Design review of an antibody Fv against an antibiotic biosynthesis monooxygenase family protein

A helical leucine, ringed by phenylalanines and a proline from the starting antibody, marked this site on an antibiotic biosynthesis monooxygenase family protein from Gammaproteobacteria. All structures here were predicted, and every outcome was computed from them rather than measured.

Target sequence: MCILEMVTFTVKMGVTEEHLQALSQDFEKALKREVPGFIRRSLVKSIANNLWIELIWWDSMKSASLALEVVTKTREFDMYCSALLDGGGNDISYFQAISTV

Starting Fv: VH: DVQLQESGPSLVKPSQTLSLTCSVTGDSVTHGFWSWIRKFPGNRLEYMGYVNPFGRAGYNPSLKSRISITRDTSKNQYYLDLNSVTTEDTATYYCANLHRAYWGQGTLVTVSA VL: DIVLTQSPATLSVTPGNSVSLSCRASQSIDDLLHWYQQKSHESPRLLIKFATELESGIPSRFSGSGSGTDFTLSINSVETEDFGMYFCQQNFQFRFTFGGGTKLEIK

Structure prediction before any mutation:
């Protein structure tokens, strides 16, 4: 059963999309290294406003729950969050992947 | 060695704000979820809320109108404010990181006139 | 809100006998159910994490089972040091709640 984590945030003044993408890619490396059950990740930006979303797929809610406990100790997480307004993580939501197929 | 220590008043009058501090040594308050939990007379535990790694709080819905949990990363502390207390808020208050199994010793707060 | 219902409220047992404590969730919480022991004047102590995983330093007479909505803490051959309160706790989607507790007392 696949779980989607959705984390919304805004970025600090002066942070470019290119810089944020590089931080997000380094964060992905930390997820792959440190968190069992990580499947894949996408970074998306709202078309309408200055809102960004990390979309992260996990193999289970256990893996998703452990991620913030494990990854928060990494330099990659610290560097990523330092670019985010108010430390990031405005909302964190979880969805069960429901498929008609 | 990680240690959590609650501090604050042991007696608060009804209608006042109960304010507690958790001082953390040996780990950072940005690592994982840091919680406030209380134990009532009669040994019932109630989860009150947390501050997450991003500094955002989440609260027990029954307390949401009068609770605030915040942190100060420079002091490595996080805080509980509970507004408009009544005698029903008399309890032992714990700070904790549940995932890592860190608990403070607990502090008894009595609410009485 | 996810309600955890523990039963029985009180369980009396003679040391040496085995017991099981029940925790039922109001909705599926997968295996994100944890068990704590609390003795008088002590902070809670984690026994079992993720329904079945024994915490380091906890005696092997403790074990956990279940997933979804129905969970059990088992104590094989209860010792006198095991008397006290037992709580289940869940953190599904970071919506933390505790059960009402089961008091384990000497018969």
């Amino acid at each position: 059963m696949c779980i989607l984590e959705m984390v919304t945030f805004t970025v600090k003044m002066g942070v470019t999309e290119e810089h944020l993408q590089a931080l997000s890619q380094d964060f992905e490396k930390a997820l792959k290294r440190e968190v069992p059950g990580f499947i894949r990740r996408s970074l998306v930006k709202s078309i309408a406003n200055n809102l960004w979303i990390e979309l992260i797929w996990w193999d289970s809610m256990k893996s998703a729950s452990l991620a913030l406990e494990v990854v928060t100790k990494t330099r990659e997480f610290d560097m990523y969050c330092s670019a985010l307004l108010d430390g990031g993580g405005n909302d964190i939501s979880y969805f069960q992947a429901i498929s008609t197929v | 060695d990680v240690q959590l220590q609650e501090s604050g008043p042991s007696l608060v009058k009804p209608s006042q704000t109960l304010s507690l501090t958790c001082s953390v040594t040996g780990d950072s308050v940005t690592h994982g979820f840091w919680s406030w939990i209380r134990k009532f007379p009669g040994n019932r535990l109630e989860y009150m809320g947390y501050v997450n790694p991003f500094g955002r709080a989440g609260y027990n819905p029954s307390l949401k109108s009068r609770i605030s949990i915040t942190r100060d990363t420079s002091k490595n502390q996080y805080y509980l404010d509970l507004n408009s207390v009544t005698t029903e808020d008399t309890a032992t208050y714990y700070c904790a990181n549940l995932h890592r199994a860190y608990w403070g010793q607990g502090t008894l707060v009595t609410v009485s006139a | 809100d996810i309600v955890l219902t523990q039963s029985p409220a009180t369980l009396s047992v003679t040391p040496g006998n085995s017991v099981s404590l029940s925790c039922r969730a109001s909705q599926s919480i997968d295996d994100l159910l944890h068990w704590y022991q609390q003795k008088s004047h002590e902070s809670p102590r984690l026994l079992i994490k993720f329904a079945t995983e024994l915490e380091s330093g906890i005696p092997s007479r403790f074990s956990g089972s279940g997933s979804g909505t129905d969970f059990t803490l088992s104590i094989n051959s209860v010792e006198t040091e095991d008397f006290g309160m037992y709580f289940c706790q869940q953190n599904f989607q970071f919506r933390f709640t505790f059960g009402g507790g089961t008091k384990l007392e000497i018969k």

Numbering runs sequentially along each chain. Residues marked heavy or light belong to the antibody, and all others, including that leucine, L68, belong to the target. Each candidate was made from the current lead and compared with it.

The first candidate, heavy R100->Y in CDR-H3, was predicted to be helpful and became the current lead. Tyrosine kept the arginine's hydrogen bond to the E69 backbone and its contact with K73, while heavy D27 gained a salt bridge to K73. Removing a positive charge from beside that lysine probably relieved repulsion.

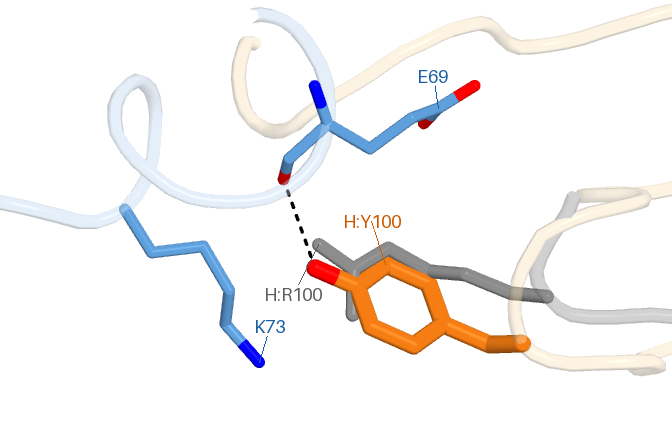
Heavy R100->Y, with the old side chain gray, the new one orange, and target E69 and K73 blue. Each close-up shows one of several predicted models, with close polar atoms joined by dashes; the text counts only contacts that most of the models share.

Heavy F54->D with light F94->M made the modelled interaction much weaker. The heavy ring, in CDR-H2, had nestled among L68, F77, C81 and I92, and the light ring, in CDR-L3, against S65, L68 and Y94. No reliable pose emerged. Aspartate suits such a greasy patch poorly, but neither change was isolated.

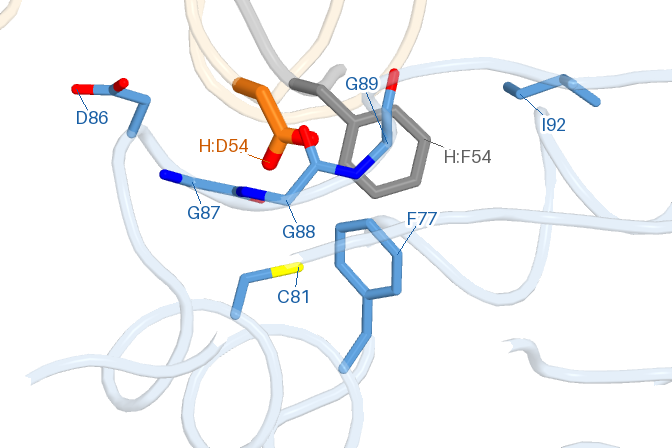
Heavy F54->D laid onto the earlier pose, near target F77, C81 and I92.

Heavy N52->H in CDR-H2 was expected to hurt badly. Histidine pressed against I92, which asparagine had only grazed, and the antibody shifted. Hydrogen bonds to T72 and S65 appeared, while heavy F54 left L68, G88 and G89. The larger side chain may have fitted poorly in this version of the loop.

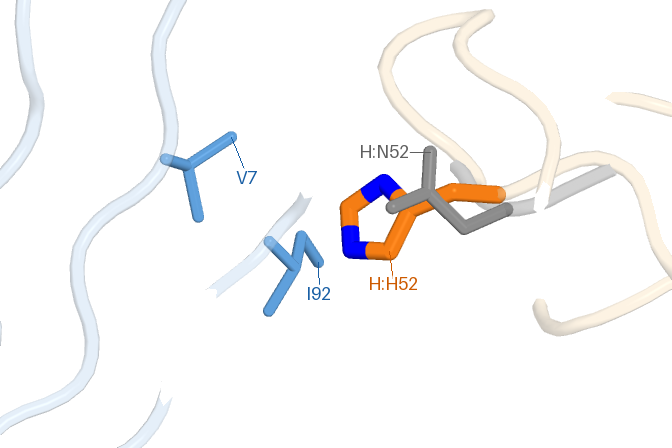
Heavy N52->H near target V7 and I92, with the old binder laid onto the new pose.

Together, heavy G32->F, heavy F33->R and light E53->K were predicted to be very harmful. In CDR-H1, the glycine backbone had bonded to T72 and the phenylalanine had covered L68, while the CDR-L2 glutamate had paired with K62. The complex could not be placed with confidence. Crowding, lost hydrophobic contact and charge repulsion were all plausible causes.

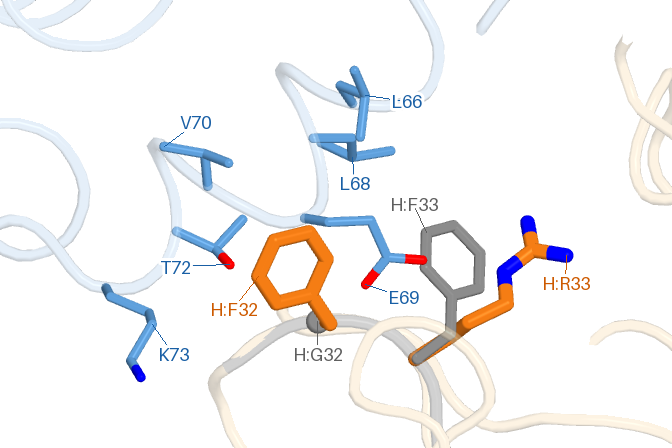
Heavy G32->F and F33->R laid onto the earlier pose, near target L68, E69 and T72.

With heavy F54->T, light D30->W and light N91->D, the modelled interaction weakened sharply. Light D30 had only brushed M61, and light N91 had no lasting contact. Threonine would fill less of the F77 and C81 patch than phenylalanine, but the pose was uncertain and any of the changes could have contributed.

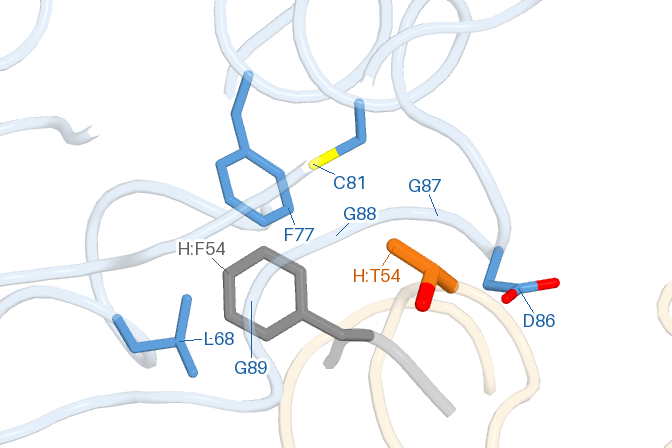
Heavy F54->T near target L68, F77 and C81.

Heavy T30->A plus heavy F54->I was expected to hurt greatly. The threonine had scarcely reached T72, whereas the phenylalanine had made broad contact. Isoleucine kept the hydrophobic character without the flat ring, so shape may have mattered, though this paired change gave no dependable structure to check.

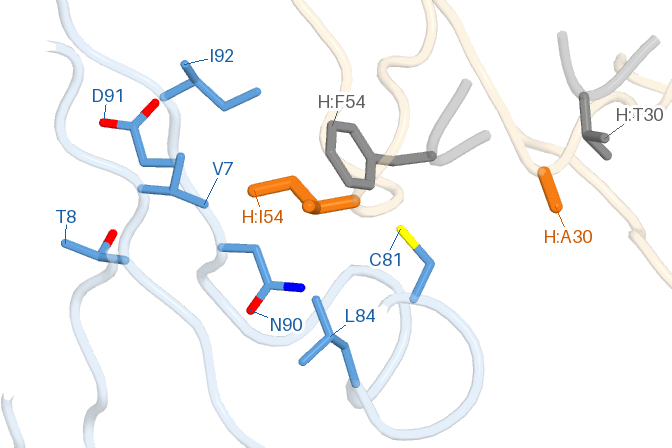
Heavy F54->I and T30->A near target V7, C81, L84 and I92.

Heavy D27->P in CDR-H1 weakened the modelled interaction. Proline gave up the salt bridge to K73 and found no stable contact of its own. Heavy Y100 gained a hydrogen bond to that lysine, apparently too little to replace the charge pair.

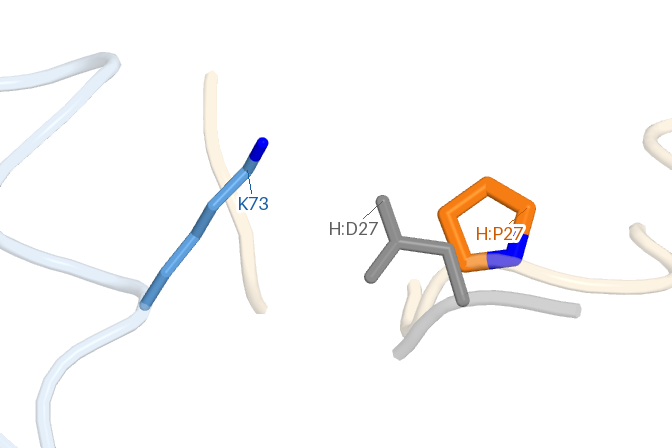
Heavy D27->P beside target K73.

The candidate with heavy F54->I and light L32->Y was predicted to be very harmful. It removed the ring from the F77 patch and enlarged a CDR-L1 residue that had rested on M61 and K62. Without a trustworthy pose, the effects could not be separated.

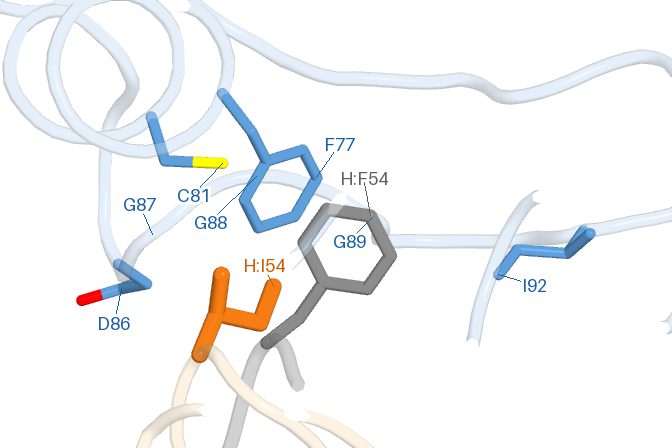
Heavy F54->I laid onto the earlier pose, near target F77, C81 and I92.

Heavy R56->N, light N91->S and light F94->R strengthened the modelled interaction, and all were carried forward. Heavy R56 had hydrogen-bonded to N90 and the backbone of D86 and G88. The shorter asparagine lay against the same target loop and bonded to the backbone of G89 and N90. Light S91 only skimmed S65. Light R94 gave up the ring's contact with L68 but stayed against S65 and Y94, adding hydrogen bonds to Y94 and the A64 and S65 backbone. Heavy Y50 also gained a bond to D91. Better polar pairing probably helped, though the credit belonged to the set.

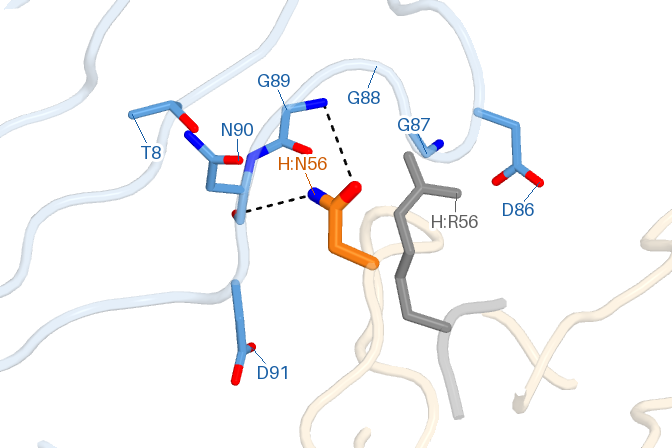
Heavy R56->N near target T8 and the loop from D86 to D91.

Heavy N52->Q was expected to hurt. In the current lead, asparagine hydrogen-bonded to D91 and lay against I92. Glutamine made only glancing contacts, and heavy F54 lost I92, suggesting that the extra methylene put the amide out of position.

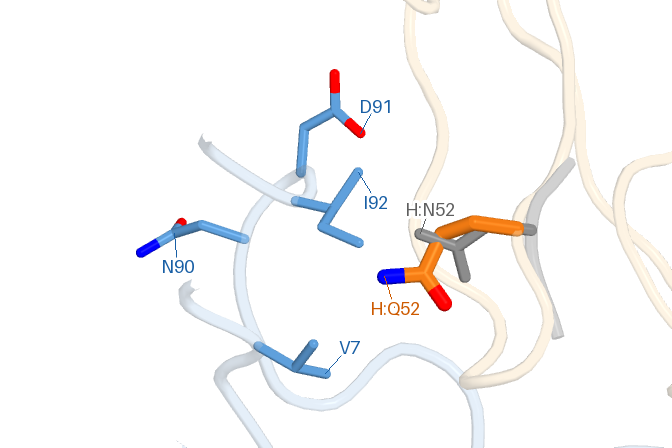
Heavy N52->Q near target V7, N90, D91 and I92.

Light F92->W in CDR-L3 was predicted to be harmless but no real gain, so the current lead stood. Either ring lay on M61, which seemed to accept both sizes. Elsewhere, heavy H31 gained a hydrogen bond to D78 and heavy F54 lost contact with I92.

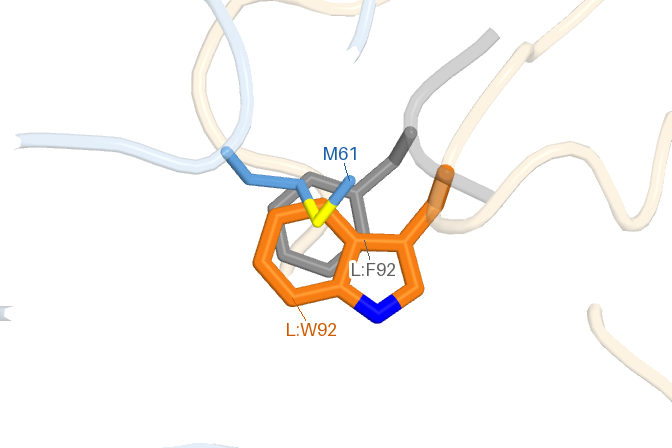
Light F92->W beside target M61.

After light F50->E in CDR-L2, the modelled interaction was far weaker. Phenylalanine had covered K62 and L66, and the candidate had no convincing pose. Although glutamate could in principle pair with the lysine, nonpolar cover for the leucine and the lysine's carbon chain appeared more valuable.

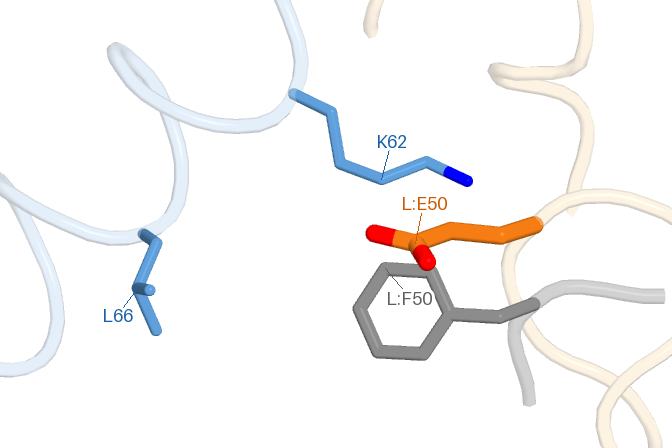
Light F50->E near target K62 and L66.

Heavy H31->Y, heavy Y100->D and light R94->Y were expected to hurt severely. The original residues had hydrogen-bonded to the target's helical backbone, heavy H31 at T72, heavy Y100 at E69, and light R94 at A64 and S65. Disturbing these anchors together may explain the result, but the new contacts could not be resolved.

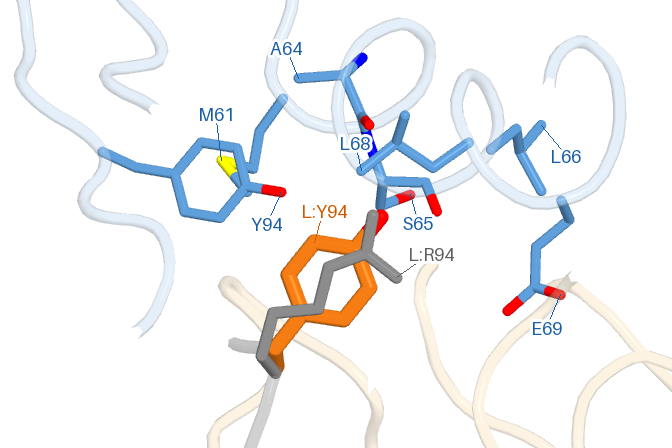
Light R94->Y laid onto the earlier pose, near target A64, S65, E69 and Y94.

Heavy N52->H with light F92->W was predicted to be helpful, and both entered the current lead. Histidine traded the D91 hydrogen bond for packing across V7, L68 and I92, while tryptophan stayed on M61. Heavy F54 left L68 and I92 and reached F9 and E54. Since tryptophan alone had been neutral, the histidine or the pairing probably supplied the gain. The same histidine had been very harmful in the earlier prediction, so its value seemed to depend on the other changes now present.

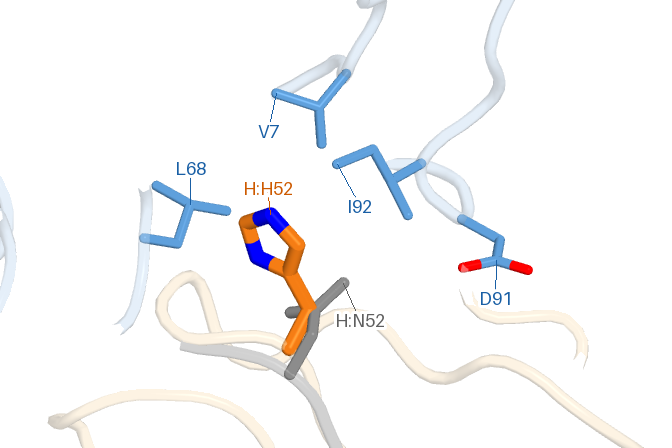
Heavy N52->H near target V7, L68, D91 and I92.

Combining heavy H31->L, light D31->V and light L32->W left the modelled interaction much weaker. The histidine had hydrogen-bonded to T72 and D78, the aspartate had formed a salt bridge with K62, and the leucine had leaned on that lysine. No credible pose remained. Lost polar partners or added bulk could have been responsible.

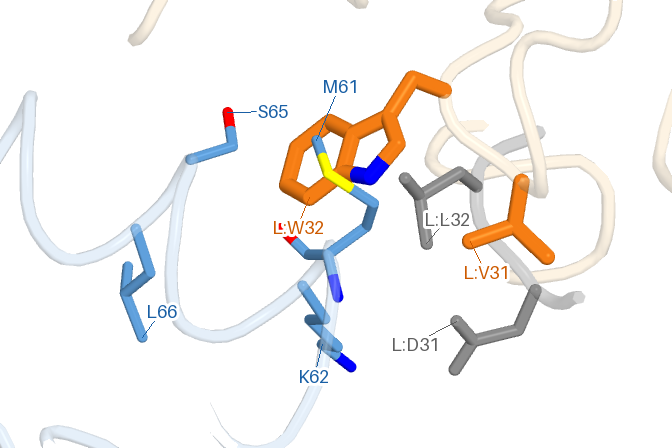
Light L32->W and D31->V near target M61, K62, S65 and L66.

Light L32->F with light R94->S was predicted to be highly harmful. Serine was probably too short to reproduce the arginine's network, which by then included a salt bridge to E69, and phenylalanine may have crowded K62. The pose was too uncertain to confirm either idea.

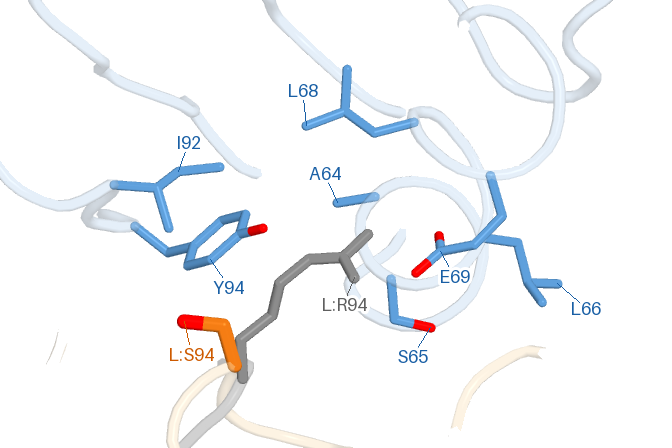
Light R94->S laid onto the earlier pose, near target A64, S65, E69 and Y94.

Heavy F54->R, light F50->P and light Q93->F were expected to hurt greatly. Arginine formed a salt bridge with E54 and still met V7 and L84, but lost the ring's contacts with F9, F77 and Y80. Proline let go of K62 and L66, while light F93 kept Y94 and added M61. The heavy D27 salt bridge and the heavy G32 backbone bond also disappeared. Lost aromatic packing plausibly outweighed the new contacts.

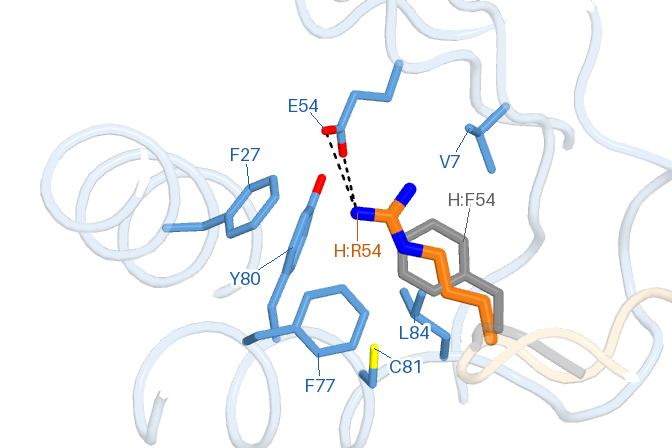
Heavy F54->R near target V7, E54, F77, Y80 and L84.

The best design overall carried heavy N52->H, R56->N and R100->Y, with light N91->S, F92->W and F94->R. Its interface was confidently predicted, and its modelled interaction was far stronger than that of the starting Fv.

Final Fv: VH: DVQLQESGPSLVKPSQTLSLTCSVTGDSVTHGFWSWIRKFPGNRLEYMGYVHPFGNAGYNPSLKSRISITRDTSKNQYYLDLNSVTTEDTATYYCANLHYAYWGQGTLVTVSA VL: DIVLTQSPATLSVTPGNSVSLSCRASQSIDDLLHWYQQKSHESPRLLIKFATELESGIPSRFSGSGSGTDFTLSINSVETEDFGMYFCQQSWQRRFTFGGGTKLEIK

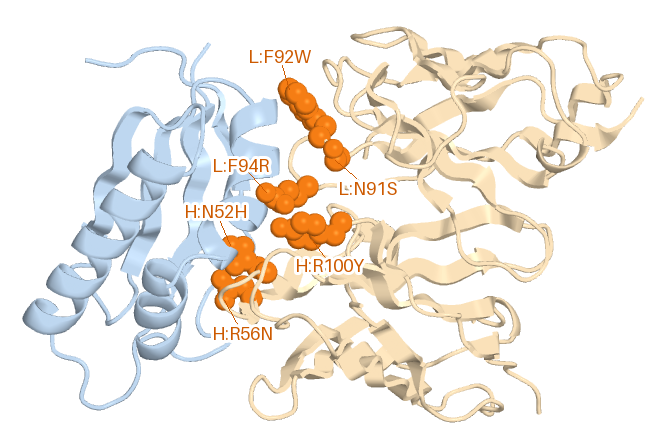
The final complex, with the target pale blue, the antibody pale orange, and side chains that differ from the start as orange spheres.

The predictions favored a hydrophobic center, with phenylalanine at heavy 54 among V7, F9, F77, Y80 and L84, and heavy F33 and P53 over L68. Every candidate replacing heavy F54 fared much worse, although each carried other changes. On the light chain, they favored phenylalanine at 50 over K62 and L66, and accepted phenylalanine or tryptophan at 92 against M61.

Around that center, the predictions favored matched polar groups: aspartate at heavy 27 and neutral tyrosine at heavy 100 beside K73, and, as part of one set, asparagine at heavy 56 along the glycine-rich loop and arginine at light 94 against the helix. Histidine at heavy 52 was favored only alongside the later changes. The clearest things to avoid were glutamate at light 50, proline at heavy 27 and glutamine at heavy 52. Combined changes also argued, less directly, against aromatic bulk at light 32 and against removing the acids at light 31 and 53 that faced K62.